Side-chain swaps in a minibinder against a Megalocytivirus CARD domain-containing protein

The target was a CARD domain-containing protein from Megalocytivirus.

Target sequence: MCSAFSDYESVLRALRMSFLTEFADRHTLMLLMDGLVDVRMLMPDMMVAIKCDTNIRNWARKLIDNACRQGNKVSKVFMILSRSLQPTCAVSVKYASMITQ

Starting minibinder sequence: GERRRRFIRELVEEILEFEQDLEKAGESPEQFILLLIALAKMIAKKKDKKEVKELLDLFEEVVDDPEVLEVIRELKRELKQ

The two are predicted to dock like this:
């Protein structure tokens, strides 16, 4: 069966280190979390729990890992929101080259 | 510039593909509508109203669904405030 959602979970896992390097920014991660809550792919209680961590890099780790665990649909939305926040970053460029297959 | 407009077109294409994927999965368009709203809010918080307008204009140009068109038009009205 042709998947309704491509293998975006694998794409997101391949981009994990680039994401951690480029998205460990408080303002950007807050916007990303707000967006994920708005699309009902991040629970507000989980957002509060993530924000309790004083290390912003842990916010990024928890967010991308949580998206990957939820599968291809959430991983695709995660990438759409992330790219809209930082369209010129290495994550966005690497992503574009990966989806041309 | 042209690079920015190309990026916005590519983003719109991915979002429309998401809507098609939902349809193929037998899911309602609810999450597509929520995604449009979330994107508009995120970009507006960056204070880039021109980018939001370009995105919404492209969506309005290609979307057939009258319910989705109404959401797009409401977002455009909110952008003027």
């Amino acid at each position: 069966m042709c998947s309704a959602f491509s293998d975006y979970e694998s794409v997101l896992r391949a981009l994990r280190m680039s994401f951690l390097t480029e998205f460990a920014d408080r303002h950007t991660l807050m916007l990303l979390m707000d967006g994920l809550v708005d699309v009902r792919m991040l629970m507000p209680d989980m957002m509060v729990a993530i924000k309790c961590d004083t290390n912003i890099r842990n916010w990024a780790r928890k967010l991308i890992d949580n998206a990957c665990r939820q599968g291809n649909k959430v991983s695709k939305v995660f990438m759409i929101l992330s790219r809209s926040l930082q369209p010129t970053c290495a994550v966005s460029v690497k992503y574009a080259s990966m989806i041309t297959q | 510039g042209e690079r920015r407009r190309r990026f916005i077109r590519e983003l719109v294409e991915e979002i429309l593909e998401f809507e098609q994927d939902l349809e193929k999965a037998g899911e309602s368009p609810e999450q597509f509508i929520l995604l449009l709203i979330a994107l508009a809010k995120m970009i507006a918080k960056k204070k880039d109203k021109k980018e939001v307008k370009e995105l919404l204009d492209l969506f309005e140009e290609v979307v057939d669904d009258p319910e989705v068109l109404e959401v797009i038009r409401e977002l455009k009205r909110e952008l003027k405030q």

All structures and binding outcomes described here were predicted by computation, not measured.

The first design changed the binder by Glu17→Trp + Leu22→Phe, and predicted binding was much weaker than for the starting sequence. Glu17 had formed a salt bridge with target Lys76, which tryptophan only grazed. Leu22 had rested against target Phe5, whereas phenylalanine leaned on target Lys73, and binder Phe18 lost Phe5 too. The larger rings probably disturbed the local fit, and the starting sequence remained the running best.

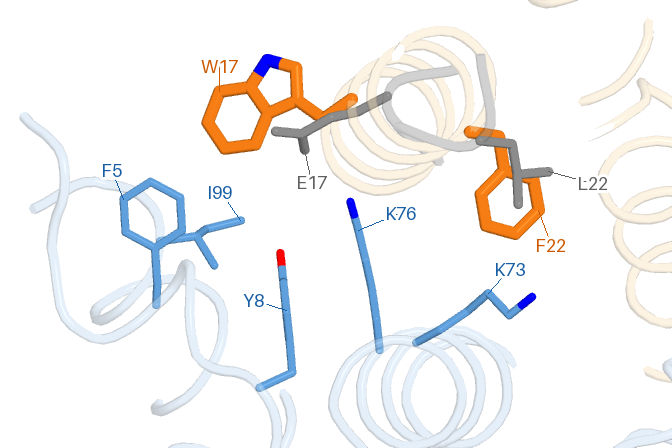
Glu17→Trp + Leu22→Phe near target Phe5, Lys73 and Lys76, with old side chains in gray, new ones in orange and target residues in blue. Each close-up shows one of several predicted models, with close polar atoms joined by dashes; the description keeps to bonds found in a majority of the models.

Lys45→Ala + Lys46→Gln left predicted binding about the same and was not kept. Alanine gave up a salt bridge to target Asp34 and most of the contact with target Leu31. Glutamine stayed against target Leu85 but lost the hydrogen bonds to the target backbone at Ser84 and Leu85. These polar links appeared dispensable, perhaps because water competes for them.

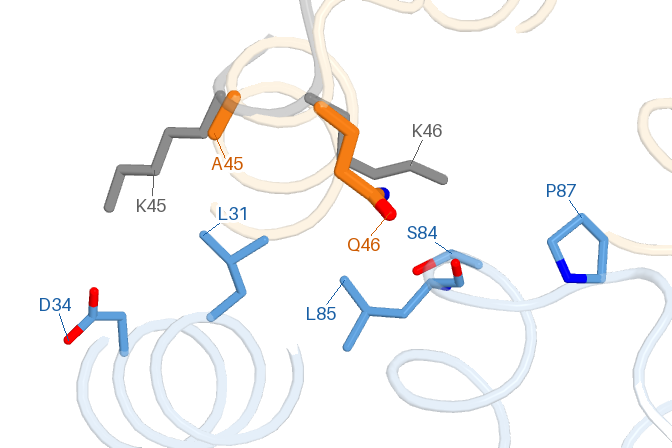
Lys45→Ala + Lys46→Gln beside target Leu31, Asp34, Ser84 and Leu85.

The design with Glu10→Gln + Glu14→Ile ranked worse than the running best. Glu14 had made a salt bridge to target Arg83 and a hydrogen bond to target Tyr95, while isoleucine offered only nonpolar contact with target Ile80, Tyr95 and Ile99. Binder Ile15 also lost Ile80. A new hydrogen bond from Gln10 to Arg83 apparently did not compensate.

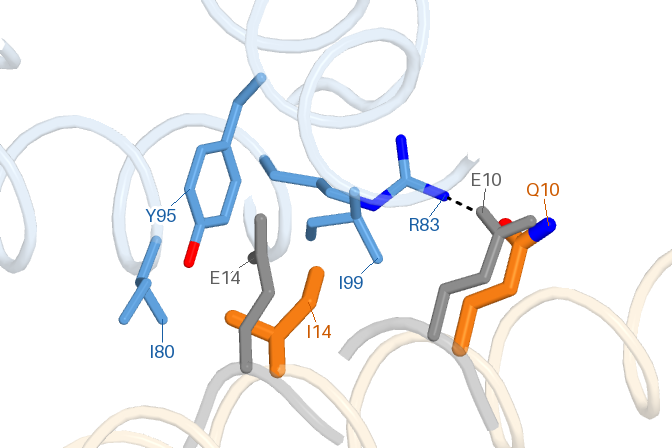
Glu10→Gln + Glu14→Ile among target Ile80, Arg83, Tyr95 and Ile99.

The predicted effect of Glu30→Trp + Leu39→Val was neutral, so the running best stood. Trp30 had no stable partner in place of the salt bridge to target Arg40, and the shorter Val39 drew back from target Ile80 and Leu81. Either those contacts mattered little, or gains elsewhere offset them, including a salt bridge from binder Glu10 to target Arg83.

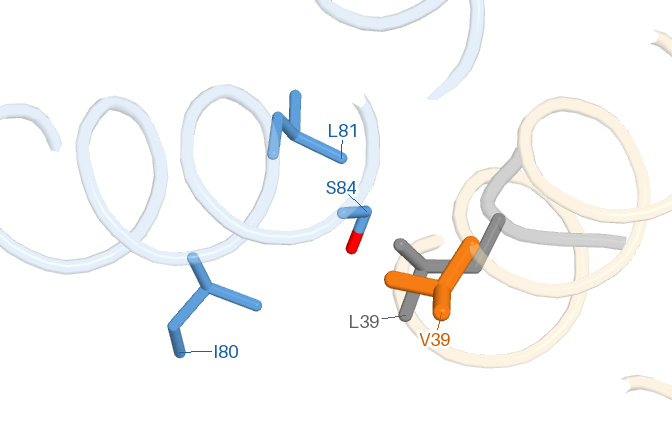
Leu39→Val facing target Ile80, Leu81 and Ser84.

Leu34→Thr + Leu35→Ala was computed to be strongly unfavorable. Leu35 had nestled against target Val39, Ile80 and Leu81, but alanine scarcely reached Val39. Threonine at 34 kept Val39 and lost target Arg40, while binder Lys41 lost its salt bridge to target Asp38. Uncovering a hydrophobic patch was a likely cost, although the two swaps could not be separated.

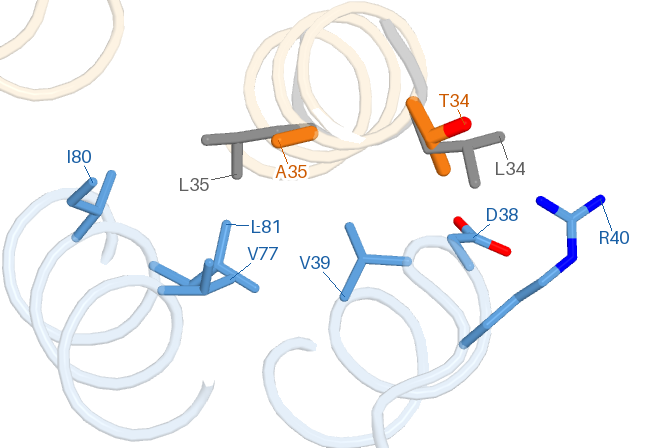
Leu34→Thr + Leu35→Ala with target Val39, Arg40, Ile80 and Leu81.

With Glu14→Leu + Glu30→Lys, the design ranked about level with the running best and was not carried forward. Leucine made only light contacts in place of the bonds to target Arg83 and Tyr95, and Lys30 put a like charge beside target Arg40. Binder Glu10 picked up Arg83, possibly covering for Glu14. The salt bridge from position 30 again looked expendable.

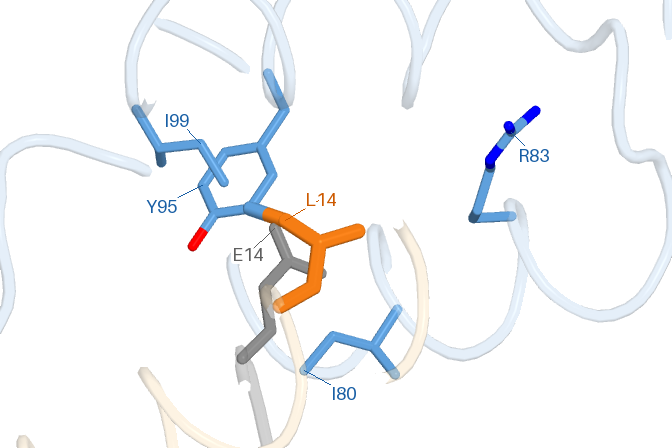
Glu14→Leu near target Ile80, Arg83, Tyr95 and Ile99.

Leu35→Ser + Met42→Leu was expected to give a weaker binder. Leu42 retained the contacts with target Leu81 and Leu85, trading target Gly35 for Leu31. The small, polar Ser35 lost target Ile80 and Leu81 and only skimmed target Val39 and Val77. Together with the alanine result, this suggested that position 35 needed hydrophobic bulk.

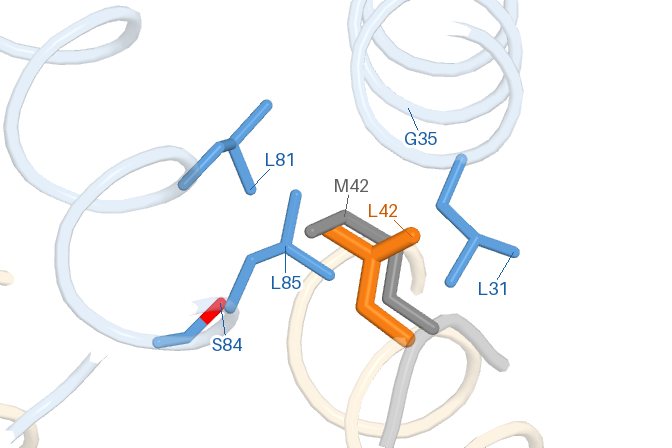
Met42→Leu among target Leu31, Gly35, Leu81 and Leu85.

After Phe18→Met + Lys46→Glu, predicted binding was far weaker. The Phe18 ring had spanned target Phe5, Lys73, Lys76 and Val77, and methionine held only Val77. Glu46 left target Ser84 and Leu85 for a hydrogen bond to target His27 and contact with target Leu31. Since glutamine had been tolerated at 46, the lost ring was the likelier cause, though the charge reversal may have contributed.

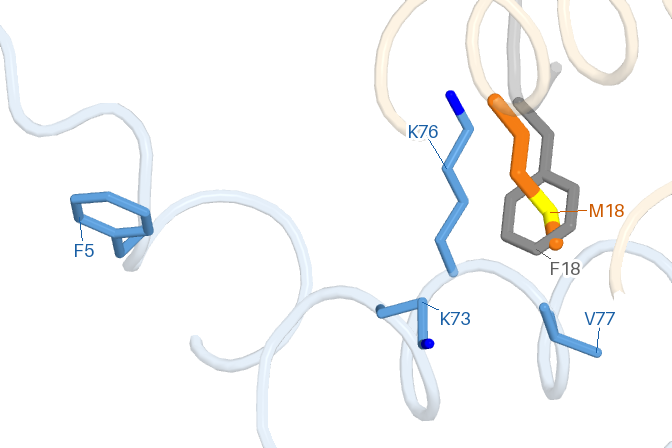
Phe18→Met beside target Phe5, Lys73, Lys76 and Val77.

Leu34→Arg + Ile43→Leu had a positive predicted effect, and this design became the running best. Ile43 had lacked a steady partner, whereas leucine reached target Ser84. Arg34 preserved the contacts with target Val39 and Arg40, plausibly through its long aliphatic stem. Yet it also placed a like charge near Arg40, and binder Glu30 lost its salt bridge there, so the contacts did not fully explain the gain.

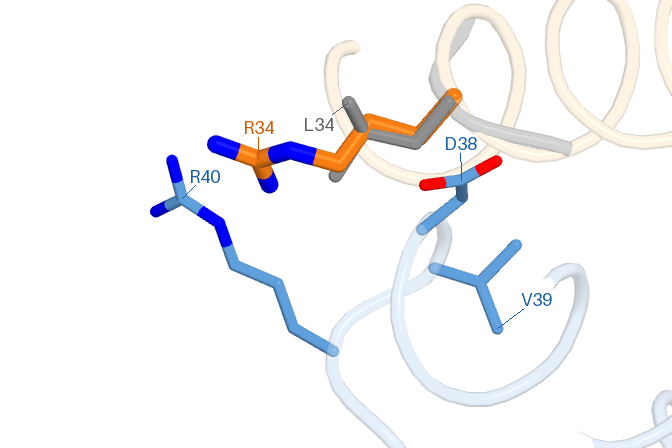
Leu34→Arg next to target Asp38, Val39 and Arg40.

Built on that running best, Glu14→Ile + Met42→Ile ranked worse. Ile14 again exchanged the bonds to target Arg83 and Tyr95 for nonpolar contacts. Met42 had touched target Leu31, Leu81 and Leu85, but the shorter, branched isoleucine kept only Leu85. Binder Leu35 lost Leu81 as well, suggesting a looser fit along the second helix.

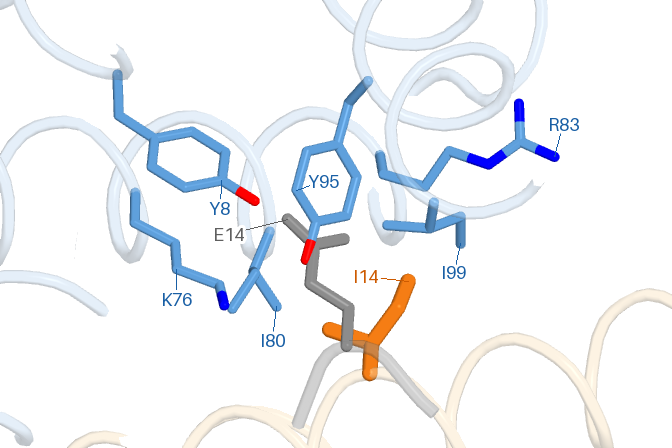
Glu14→Ile with target Ile80, Arg83, Tyr95 and Ile99.

Arg3→Glu + Ile15→Met made predicted binding stronger, and both swaps joined the running best. Methionine lay against target Ile80, as isoleucine had, and position 3 went from no stable contact to brushing target Thr88. Elsewhere, binder Phe7 gained target Ser84, binder Leu35 gained target Val77, and binder Glu17 hydrogen-bonded to target Tyr8, while binder Phe18 and Asp21 lost target Lys76. Flexible methionine may have let the helices settle differently, but neither swap was tested alone.

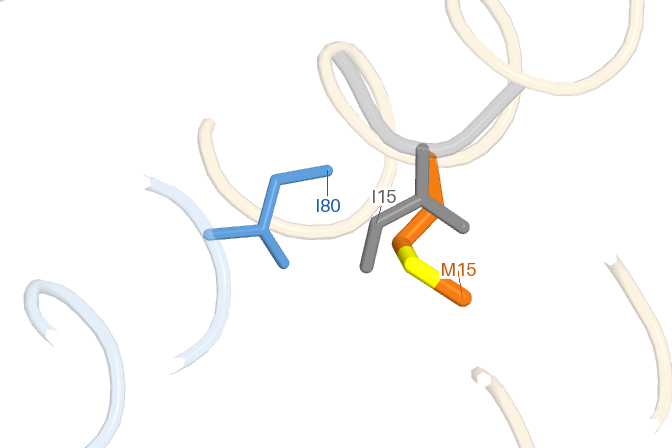
Ile15→Met beside target Ile80.

The design carrying Glu14→Leu + Phe18→Val was expected to be a weaker binder. Valine touched only target Lys76, abandoning the ring's contacts with target Phe5, Lys73 and Val77. Leu14 lost the salt bridge to target Arg83 and lay against target Ile80, Tyr95 and Ile99. Because Leu14 had appeared in a neutral design, suspicion fell mainly on position 18.

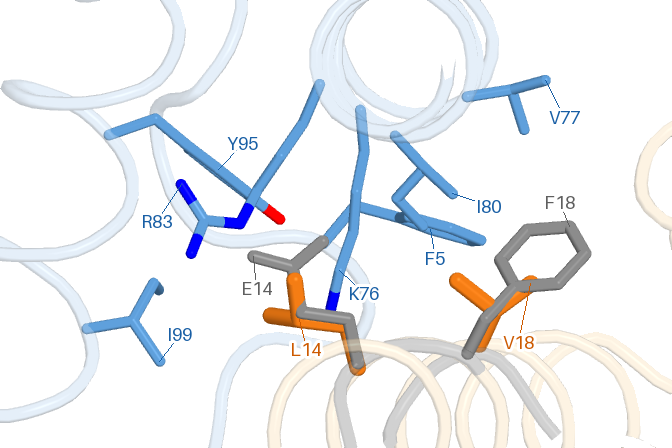
Glu14→Leu + Phe18→Val near target Phe5, Lys76, Val77, Arg83 and Tyr95.

For Phe7→Tyr + Glu14→Ile, the predicted effect was negative. Tyrosine kept the ring on target Pro87 and added a hydrogen bond to the backbone of target Ser84. Ile14 could not pair with target Arg83, and binder Met15 lost target Ile80. Position 15 had lost that contact whenever isoleucine occupied 14, hinting that this swap disturbed its neighbor.

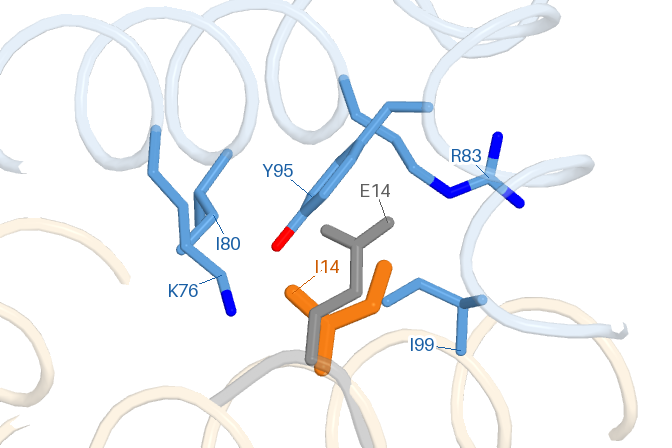
Glu14→Ile facing target Lys76, Ile80, Arg83, Tyr95 and Ile99.

Phe7→Tyr + Glu14→Tyr was computed to be unfavorable. Tyr7 again bonded to the backbone of target Ser84, and Tyr14 spread across target Ile80, Arg83, Tyr95, Ala96 and Ile99. The broader footprint apparently did not repay the loss of the Glu14 salt bridge and of binder Met15's contact with Ile80.

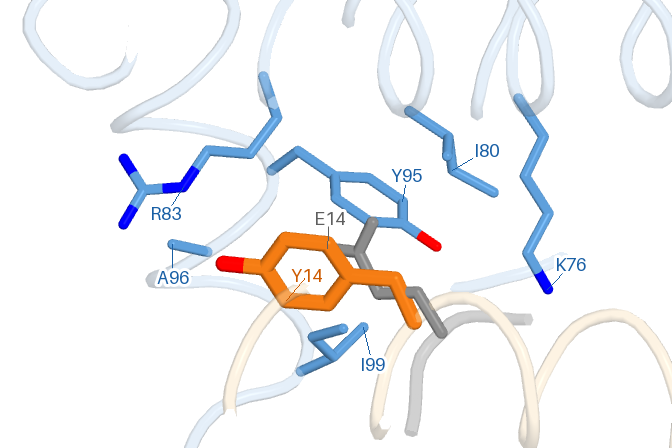
Glu14→Tyr among target Ile80, Arg83, Tyr95, Ala96 and Ile99.

Glu10→Asn + Lys45→Leu weakened predicted binding. In the running best, Glu10 formed a salt bridge with target Arg83, which the shorter, neutral asparagine hardly reached. Leu45 kept target Leu31 but could not pair with target Asp34. That pairing had been dispensable earlier, which pointed toward Glu10, though a cost from leucine itself remained possible.

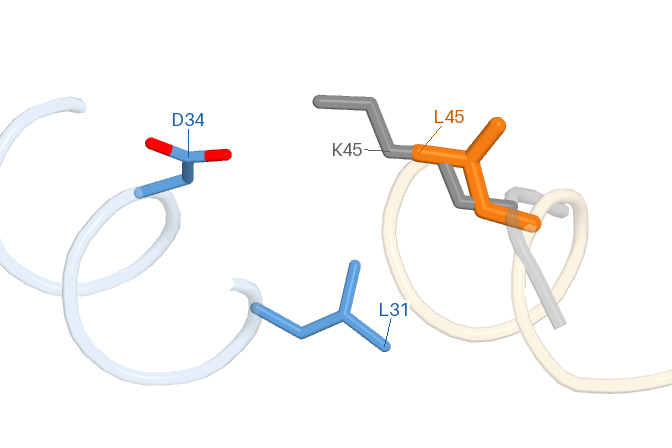
Lys45→Leu next to target Leu31 and Asp34.

Glu14→Met + Lys45→Ala ranked about the same as the running best, which stayed in place. The salt bridges from these positions to target Arg83 and Asp34 both disappeared, and alanine only grazed target Leu31. Methionine stretched along target Met79, Ile80, Arg83 and Tyr95 without displacing binder Met15 from Ile80, which may explain why it was tolerated.

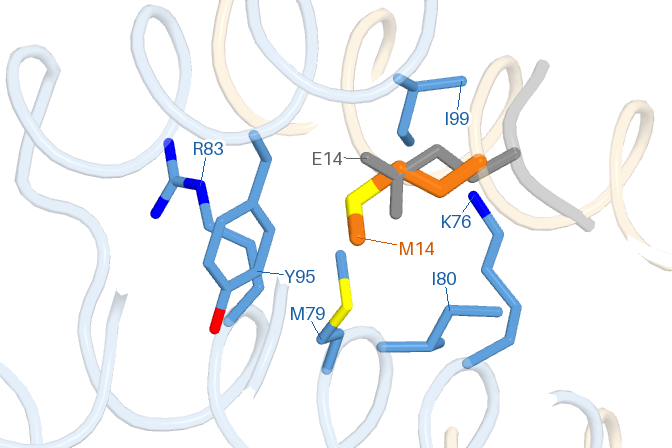
Glu14→Met with target Met79, Ile80, Arg83 and Tyr95.

Glu14→Trp + Phe18→Lys ranked far worse. The complex could not be modelled reliably, so no new contacts could be assigned. On chemical grounds, the swaps removed an acidic partner of target Arg83 and put a charge where a ring had met target Phe5 and Val77. Either could have hurt.

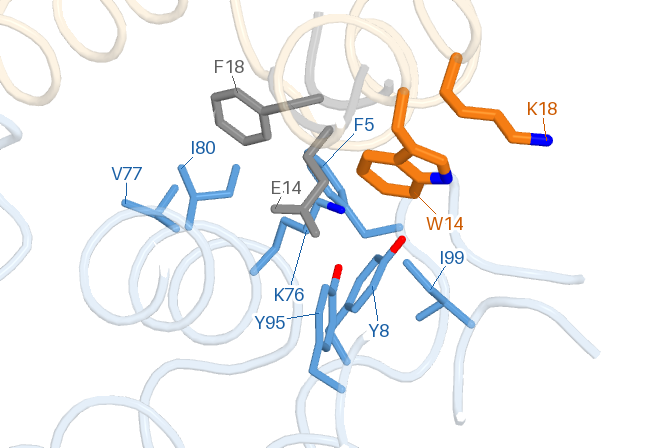
Glu14→Trp + Phe18→Lys laid onto the earlier design's pose, near target Phe5, Val77, Ile80 and Tyr95.

The predicted effect of Phe18→Glu + Lys45→Ile was strongly negative. Glu18 formed a salt bridge with target Lys76 but gave up target Phe5, Lys73 and Val77. Ile45 kept target Leu31 without the link to target Asp34, and binder Phe7 and Leu11 lost target Ser84. A charge pair seemed a poor substitute for aromatic packing at 18.

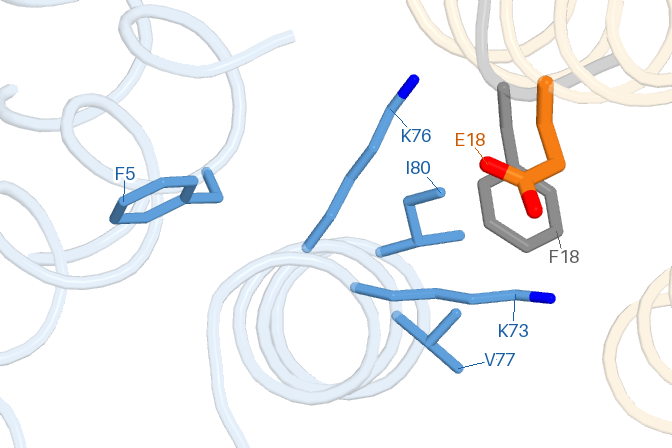
Phe18→Glu beside target Phe5, Lys73, Lys76 and Val77.

With Leu22→Tyr + Lys46→Trp, the design was expected to be a much weaker binder. Neither new ring found a stable partner, whereas Leu22 had touched target Phe5 and Lys46 had held target Leu85. Binder Phe18 also lost Phe5, as it had with phenylalanine at 22, suggesting that a ring there disrupted this hydrophobic cluster.

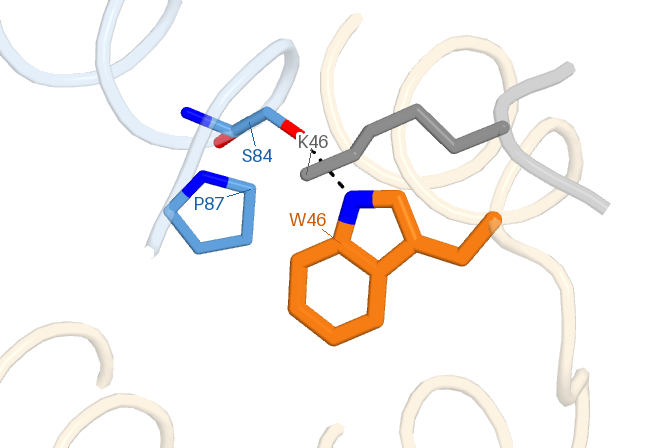
Lys46→Trp near target Ser84 and Pro87, with the old binder laid onto the new pose.

The best design overall carried Arg3→Glu + Ile15→Met + Leu34→Arg + Ile43→Leu. It ranked better than the start and had a confidently predicted interface.

Final sequence: GEERRRFIRELVEEMLEFEQDLEKAGESPEQFIRLLIALAKMLAKKKDKKEVKELLDLFEEVVDDPEVLEVIRELKRELKQ

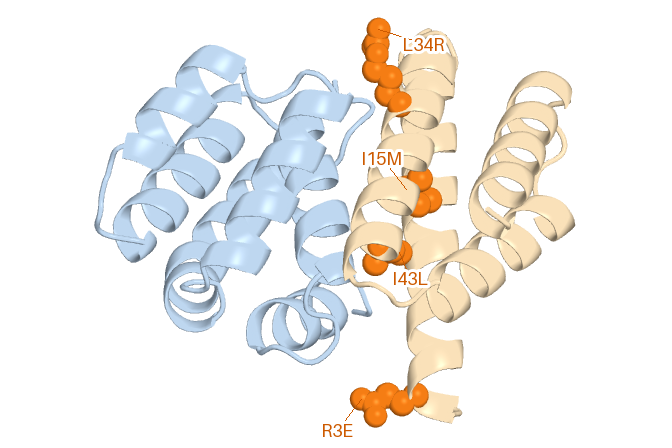
The whole final complex, with the target in pale blue, the binder in pale orange and the side chains that differ from the start as orange spheres.

Against this target, the predictions favored well-fitted hydrophobic side chains on both contacting helices, although paired swaps make each position's role an inference. The first helix did best with phenylalanine at 18 against target Phe5, Lys73 and Val77, leucine at 22 beside Phe5, and methionine at 15 on target Ile80. The second did best with leucine at 35 against target Val39, Val77 and Leu81, and methionine at 42 against target Gly35, Leu81 and Leu85. Arginine at 34 and leucine at 43 were favored as a pair, as were Glu3 and Met15.

Around this core, the predictions favored an acidic partner for target Arg83, supplied by binder Glu10 and Glu14. Position 14 tolerated methionine or leucine in some pairings, without predicted gain, and the polar links from binder positions 30, 45 and 46 appeared less important. The changes to avoid were replacing Phe18, shrinking Leu35, putting a ring at 22, and adding side chains at 14 that cost position 15 its contact with target Ile80.